An antibody Fv against PurS, one substitution round at a time

A lysine in a surface loop stood out at this site, a positive charge with acidic residues for neighbors and a nonpolar patch of isoleucine, leucine, proline and valine close by. It belonged to PurS, the phosphoribosylformylglycinamidine synthase subunit, from the Terrabacteria group. All structures and binding changes described here were computed by a model that judged predicted interfaces, and none was measured.

Target sequence: MAKVVVDVMPKAEILDPQGQAVAGALARLGVDGVGDVRQGKHFELEVDDSVDDETLQRVAATLLANPVIEDWVVTRA

Starting Fv: VH: EVQLVESGGGLVKPGGSLKLSCAASGFTFSNYYMSWVRQSPEKRLEWVAEVNKDGSQKYYPDTLTGRFTISRDNAKNTLYLEMTSLRSEDTAMYYCASGRRGKAYWGQGTLVTVSA VL: DIVMTQSPSSLAVSVGEKVTMSCRSSQSLLLEDYGTNGLAWFQQKPGQSPKMLIYWASTRASGVPDRFTGSGSGTDFTLTISSVQAEDLAVYYCKQFYSYYTFGGGTKLEIK

Numbering runs sequentially along each chain and follows no antibody scheme. Binder residues are marked VH or VL, and unmarked residues belong to the target.

In the starting model, VH Glu50 formed a salt bridge with that lysine, Lys11, while VH Tyr33 and VH Lys53 engaged Asp71. VL covered the nonpolar patch of Ile14, Leu15, Pro17, Val68 and Ile69, mostly with aromatic rings. Each round was compared with the parent, the best design up to that point.

Round 1 combined VH R101L and VH G102E in CDR-H3, and predicted affinity decreased. VH Arg101 had formed a salt bridge with Asp36 and a backbone hydrogen bond with Glu13, while VH Gly102 grazed Glu13 and Leu15. The variant could not be placed reliably. Leucine cannot form a salt bridge, and glutamate beside Glu13 may be repelled, but the two effects could not be separated.

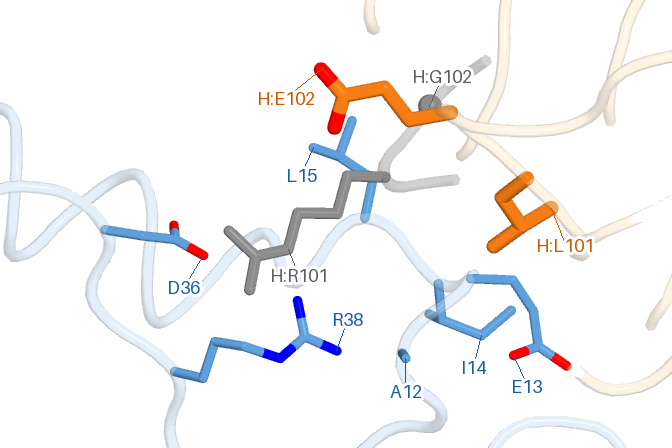
VH R101L and VH G102E are laid onto the parent's pose near target Glu13, Leu15, Asp36 and Arg38, with old side chains gray, new ones orange and target residues blue. These views use one predicted model apiece and draw its polar contacts as dashes; the text counts only contacts that most of the models share.

In round 2, VH E50F in CDR-H2 made predicted binding weaker. The glutamate had paired with Lys11, and with phenylalanine the model settled on no dependable arrangement. A bulky, uncharged ring probably made a poor neighbor for the lysine's charged tip.

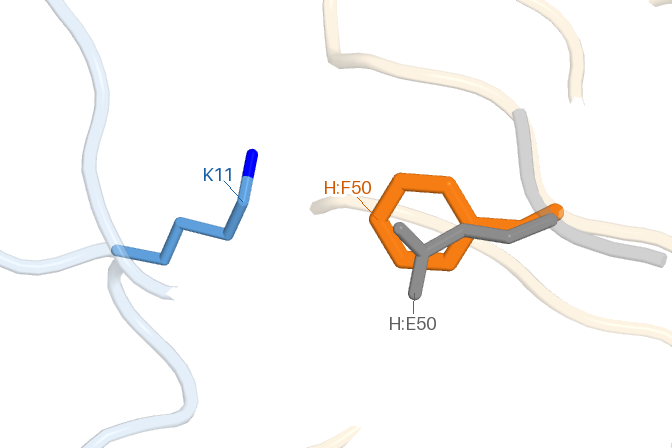
VH E50F is shown with target Lys11.

Round 3 paired VH R101Q with VL Y34F, and the predicted effect was strongly negative. VL Tyr34, in CDR-L1, had rested against Pro17 and Ile69 and hydrogen-bonded to Glu70. Phenylalanine lacks the hydroxyl for that bond, and glutamine lacks the charge that paired VH Arg101 with Asp36. Either loss could have mattered, and the binding mode was left uncertain.

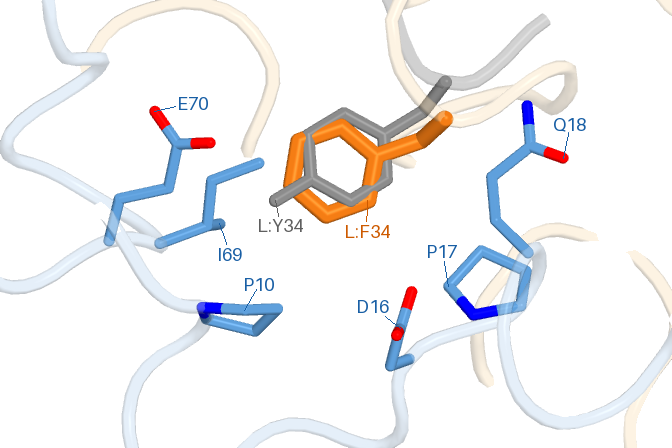
VL Y34F is shown among target Pro17, Ile69 and Glu70.

VH G99L, in round 4, was expected to reduce affinity greatly. This CDR-H3 glycine had only brushed Glu13, yet the leucine variant had no trustworthy placement. So light a contact did not explain the result. Glycine may have been needed for its small size or for the backbone angles it allows.

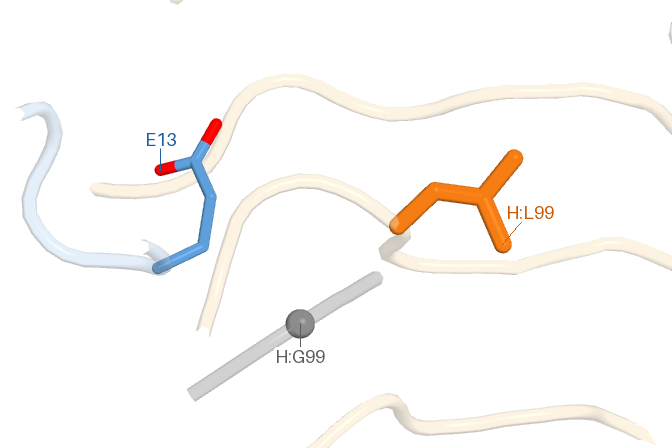
VH G99L is laid onto the parent's pose beside target Glu13.

Round 5 tested VH Y33D in CDR-H1, and predicted affinity was essentially unchanged. The tyrosine had lain against Lys11 and Asp71, hydrogen-bonding to the latter. Aspartate made a salt bridge with Lys11, but VH Glu50 lost its own, and the new charge sat close to Glu13 and Asp71. Gains and losses apparently cancelled, and the parent was retained.

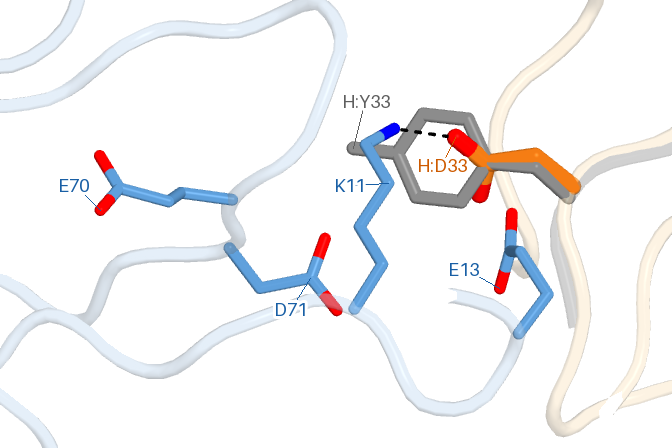
VH Y33D is shown with target Lys11, Glu13 and Asp71.

With VH R101P and VL Y34R in round 6, predicted binding was much weaker. No credible complex emerged, so only the old contacts offered clues. Proline removes both the charge facing Asp36 and a backbone NH, while arginine is a poor substitute for a ring lying against Pro17 and Ile69.

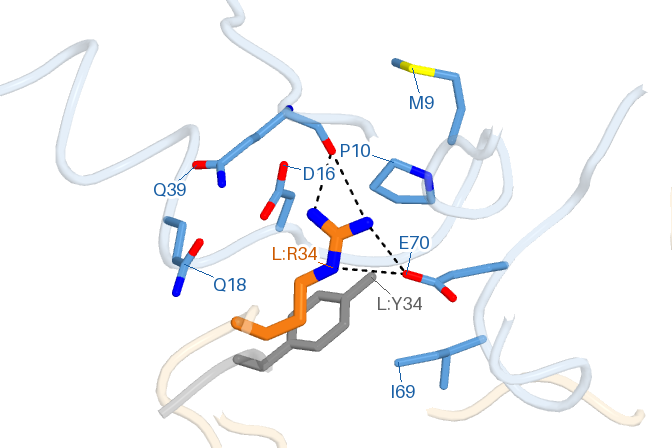
VL Y34R is shown near target Asp16, Ile69 and Glu70.

Round 7 brought VH R101N together with VL T36E, and predicted affinity increased greatly. VH Arg101 had paid for its Asp36 salt bridge by sitting near the like-charged Arg38. The neutral asparagine hydrogen-bonded to Arg38 instead. Its backbone bonded to Ala12, and VH Gly102 took up a backbone bond with Glu13. In CDR-L1, VL Glu36 pressed against Pro17, which the threonine had hardly reached. Relief of repulsion and closer packing were both plausible causes, and the pair was carried forward.

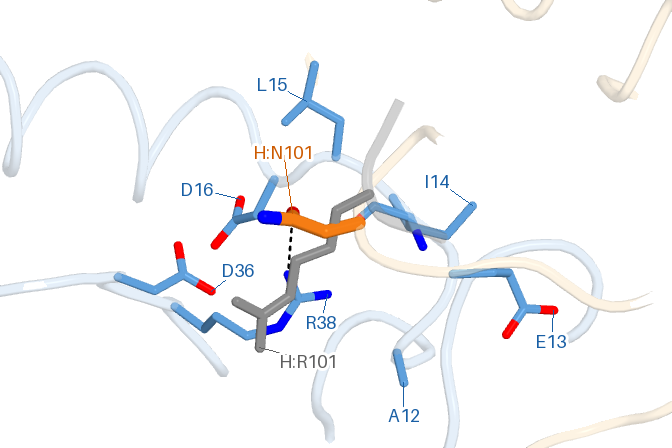
VH R101N is shown with target Ala12, Glu13, Asp36 and Arg38.

In round 8, VL Y34W and VL S99G had a strongly negative predicted effect. VL Ser99, in CDR-L3, had only skimmed Val68, whereas VL Tyr34 had contacted Pro17, Ile69 and Glu70. The variant's pose was unreliable. Tryptophan may have been too large or unable to bond to Glu70, though glycine could also have loosened CDR-L3.

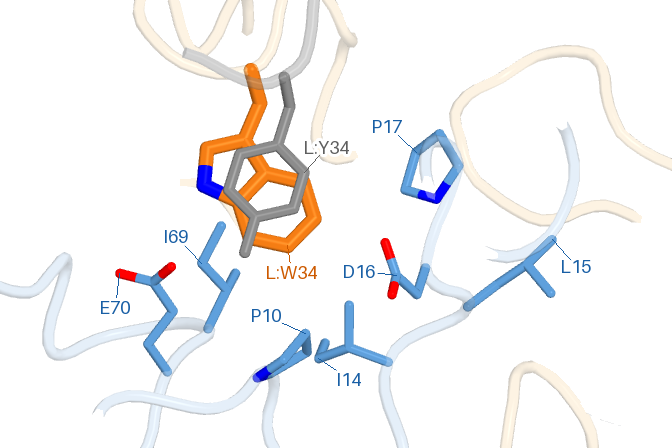
VL Y34W is shown among target Pro17, Ile69 and Glu70.

Round 9 introduced VH Q57K and VH R100E, which together were expected to enhance affinity. In CDR-H2, the glutamine had made glancing contact with the target's Gln57 and Trp72. Lysine lay against Trp72, an aromatic surface well suited to a long, positively charged side chain. VH position 100 stayed at the fringe of Ala12 and Glu13 despite its charge reversal. Neither substitution was isolated, and both entered the parent.

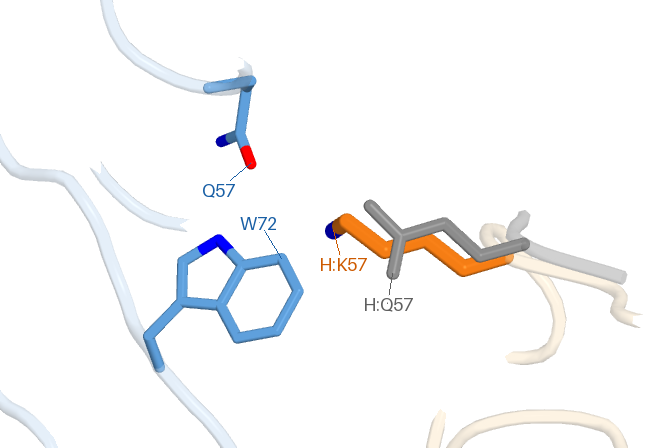
VH Q57K is shown with target Gln57 and Trp72.

VH Y32H, in round 10, made predicted binding stronger and was kept. Both rings at this CDR-H1 position rested on Ala12. Elsewhere, VL Tyr101 gained a hydrogen bond to Lys11, and VH Asn101 lost a backbone bond with Glu13. The smaller ring may have let the interface settle differently, but its own contact did not explain the gain.

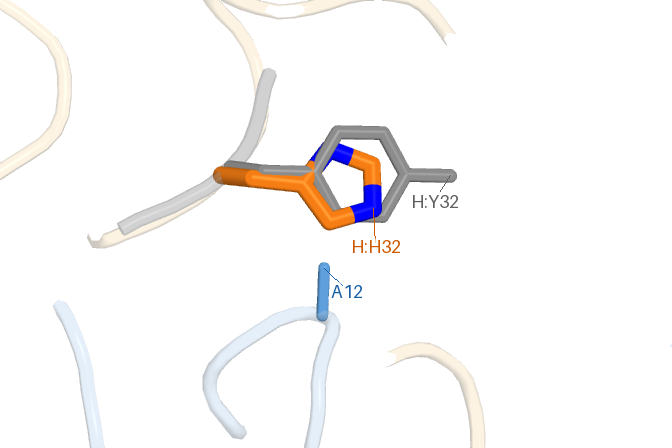
VH Y32H is shown with target Ala12.

Round 11 tried VH N101Y with VL T59L, and predicted affinity decreased. In this parent, VH Asn101 hydrogen-bonded to both Asp36 and Arg38. Tyrosine kept the backbone bond with Ala12 but merely leaned on Arg38. In CDR-L2, leucine made less contact with Leu15 than threonine had. Both larger side chains seemed to fit less well, though their shares of the loss were unknown.

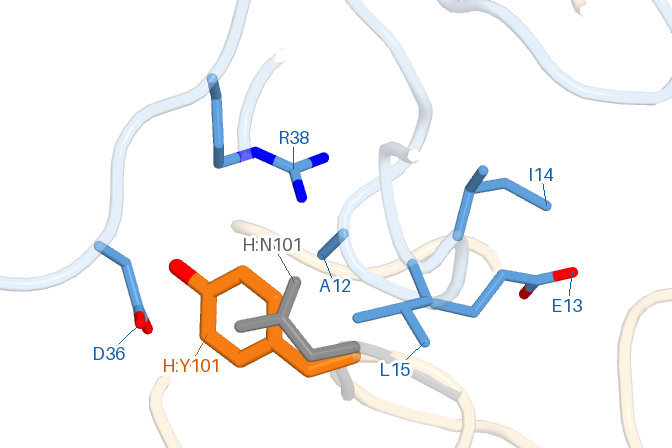
VH N101Y is shown with target Ala12, Asp36 and Arg38.

For VL D33L with VL Y34F, in round 12, the predicted effect was strongly negative. VL Asp33 had formed a salt bridge with Lys41 in the starting design, but by now only grazed that residue and Gln18. The variant could not be positioned with confidence. Suspicion fell again on the missing hydroxyl facing Glu70, although leucine in a polar spot may have contributed.

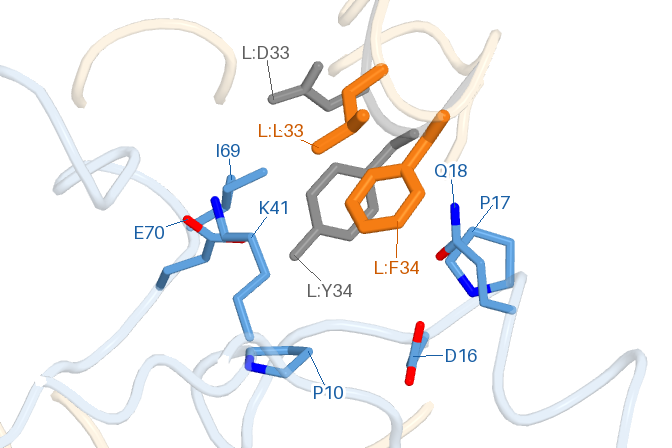
VL Y34F and VL D33L are laid onto the parent's pose near target Gln18, Lys41, Ile69 and Glu70.

Round 13 made VH Y59F in CDR-H2, with a neutral predicted effect. The tyrosine had just reached Trp72, and phenylalanine kept no consistent contact with the target. This peripheral hydroxyl appeared to matter little, and the parent stood.

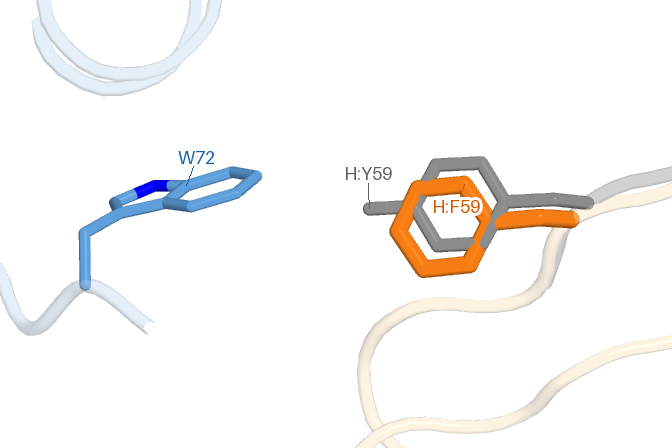
VH Y59F is shown with target Trp72.

Round 14 combined VH Y33D and VH N101D, and predicted binding was much weaker. VH Asp33 again paired with Lys11 while approaching Glu13 and Asp71. VH Asp101 lost the asparagine's bonds to Ala12, Asp36 and Arg38. VH Gly102 also lost its backbone bond with Glu13, and VH His32 left Ala12, although VL Asp33 regained Lys41 and VL Trp56 met Ile14. Because VH Y33D alone had been neutral in an earlier parent, the likelier cause was VH N101D, or the combined negative charge near an acidic surface.

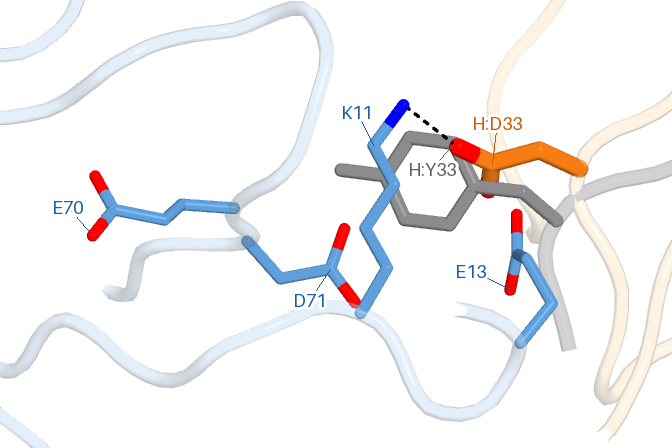
VH Y33D is shown with target Lys11, Glu13, Glu70 and Asp71.

In round 15, VL D33I and VL Y34L were expected to reduce affinity sharply. No convincing binding mode was found. Aliphatic side chains could reproduce neither the tyrosine's bond to Glu70 nor its flat face against Pro17 and Ile69, and isoleucine offered nothing polar to Gln18 or Lys41.

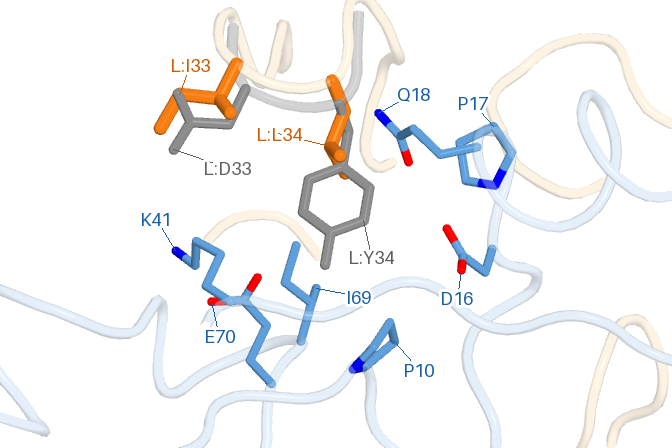
VL Y34L and VL D33I are laid onto the parent's pose near target Pro17, Lys41, Ile69 and Glu70.

Round 16 tested VH G99D, and predicted affinity decreased greatly. Glycine had lightly touched Ala12 and Glu13, and aspartate did little more with Lys11 and Glu13. Farther away, VL Thr59 lost Leu15 and VL Tyr101 lost its bond to Lys11. Since leucine had also fared badly here, the cause was probably limited room or loop geometry more than charge alone.

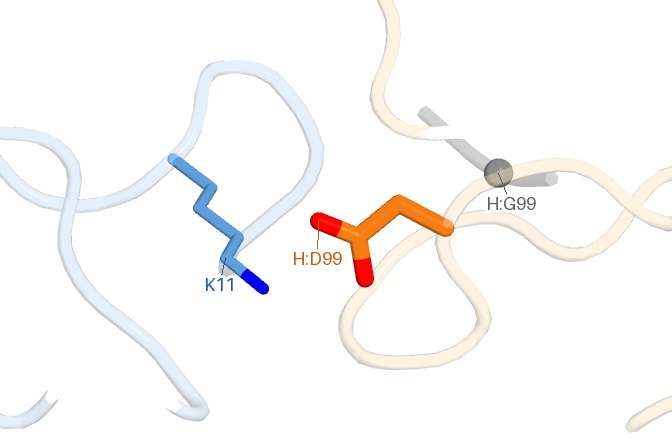
VH G99D is shown near target Lys11, with the parent laid onto the variant's pose.

VL Y55V, a framework substitution in round 17, left predicted affinity about level and was not adopted. Tyrosine had covered Ile14 and Leu15, while valine reached only Leu15. VL Trp56 and VL Thr59 lost their packing against Leu15, but VH Asn101 regained a backbone bond with Glu13, which may have compensated.

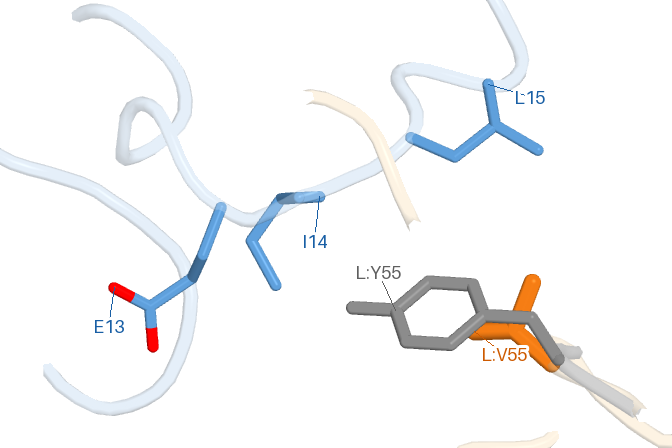
VL Y55V is shown with target Glu13, Ile14 and Leu15.

With VL W56Y in round 18, predicted binding was about the same, and the parent remained. In CDR-L2, tyrosine reproduced the tryptophan's hydrogen bond to the Leu15 backbone and its packing against Leu15 and Pro17. VL Leu31 gained contact with Ile69 and VH Asn101 bonded to the Glu13 backbone, while VL Tyr55 lost Ile14 and VL Thr59 lost Leu15. Either ring seemed able to do the job.

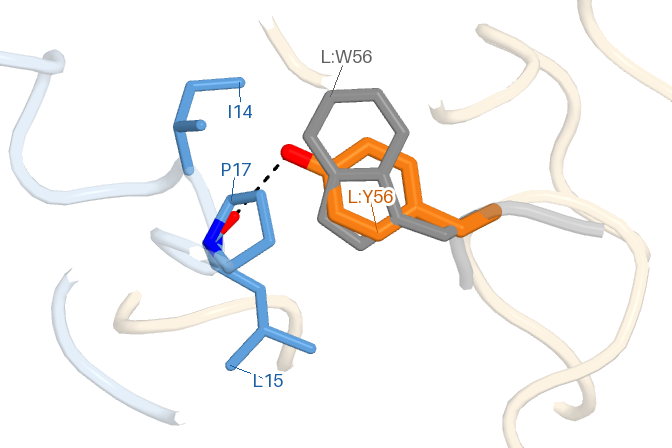
VL W56Y is shown with target Ile14, Leu15 and Pro17.

The best design overall came from round 10 and carried VH Y32H, VH Q57K, VH R100E, VH R101N and VL T36E. Its interface was modelled with confidence, and its predicted binding was much stronger than that of the starting Fv.

Final Fv: VH: EVQLVESGGGLVKPGGSLKLSCAASGFTFSNHYMSWVRQSPEKRLEWVAEVNKDGSKKYYPDTLTGRFTISRDNAKNTLYLEMTSLRSEDTAMYYCASGENGKAYWGQGTLVTVSA VL: DIVMTQSPSSLAVSVGEKVTMSCRSSQSLLLEDYGENGLAWFQQKPGQSPKMLIYWASTRASGVPDRFTGSGSGTDFTLTISSVQAEDLAVYYCKQFYSYYTFGGGTKLEIK

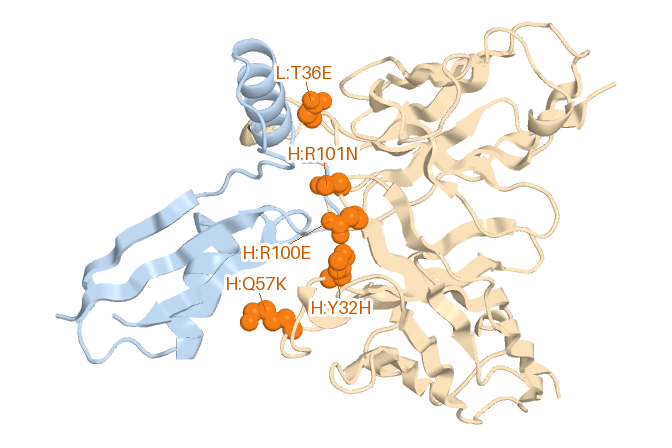
The whole final complex is shown with the target pale blue, the binder pale orange and the side chains that differ from the start as orange spheres.

On the polar side of this site, the predictions favored an acidic partner for Lys11 at VH 50, with VH Tyr33 and VH Lys53 facing Asp71. They favored histidine over tyrosine at VH 32, and glycine at VH 99, beside a CDR-H3 backbone that bonded to Ala12 and Glu13. A small, neutral amide at VH 101 suited the opposite charges of Asp36 and Arg38. That asparagine, VH Lys57 against Trp72 and VL Glu36 against Pro17 each arrived with another substitution, so their individual benefits remained inferences.

On the nonpolar side, the predictions favored rings that could also donate a hydrogen bond: tyrosine at VL 34 for Pro17, Ile69 and Glu70, and tryptophan or tyrosine at VL 56 for Leu15 and Pro17. CDR-L3 aromatics covered Val68 and Ile69, while VL 55 and VH 59 each tolerated a change. The things to avoid were a side chain at VH 99, a nonpolar ring at VH 50, aspartates at both VH 33 and VH 101, and replacement of VL Tyr34, which was never tested alone but accompanied a large predicted loss every time.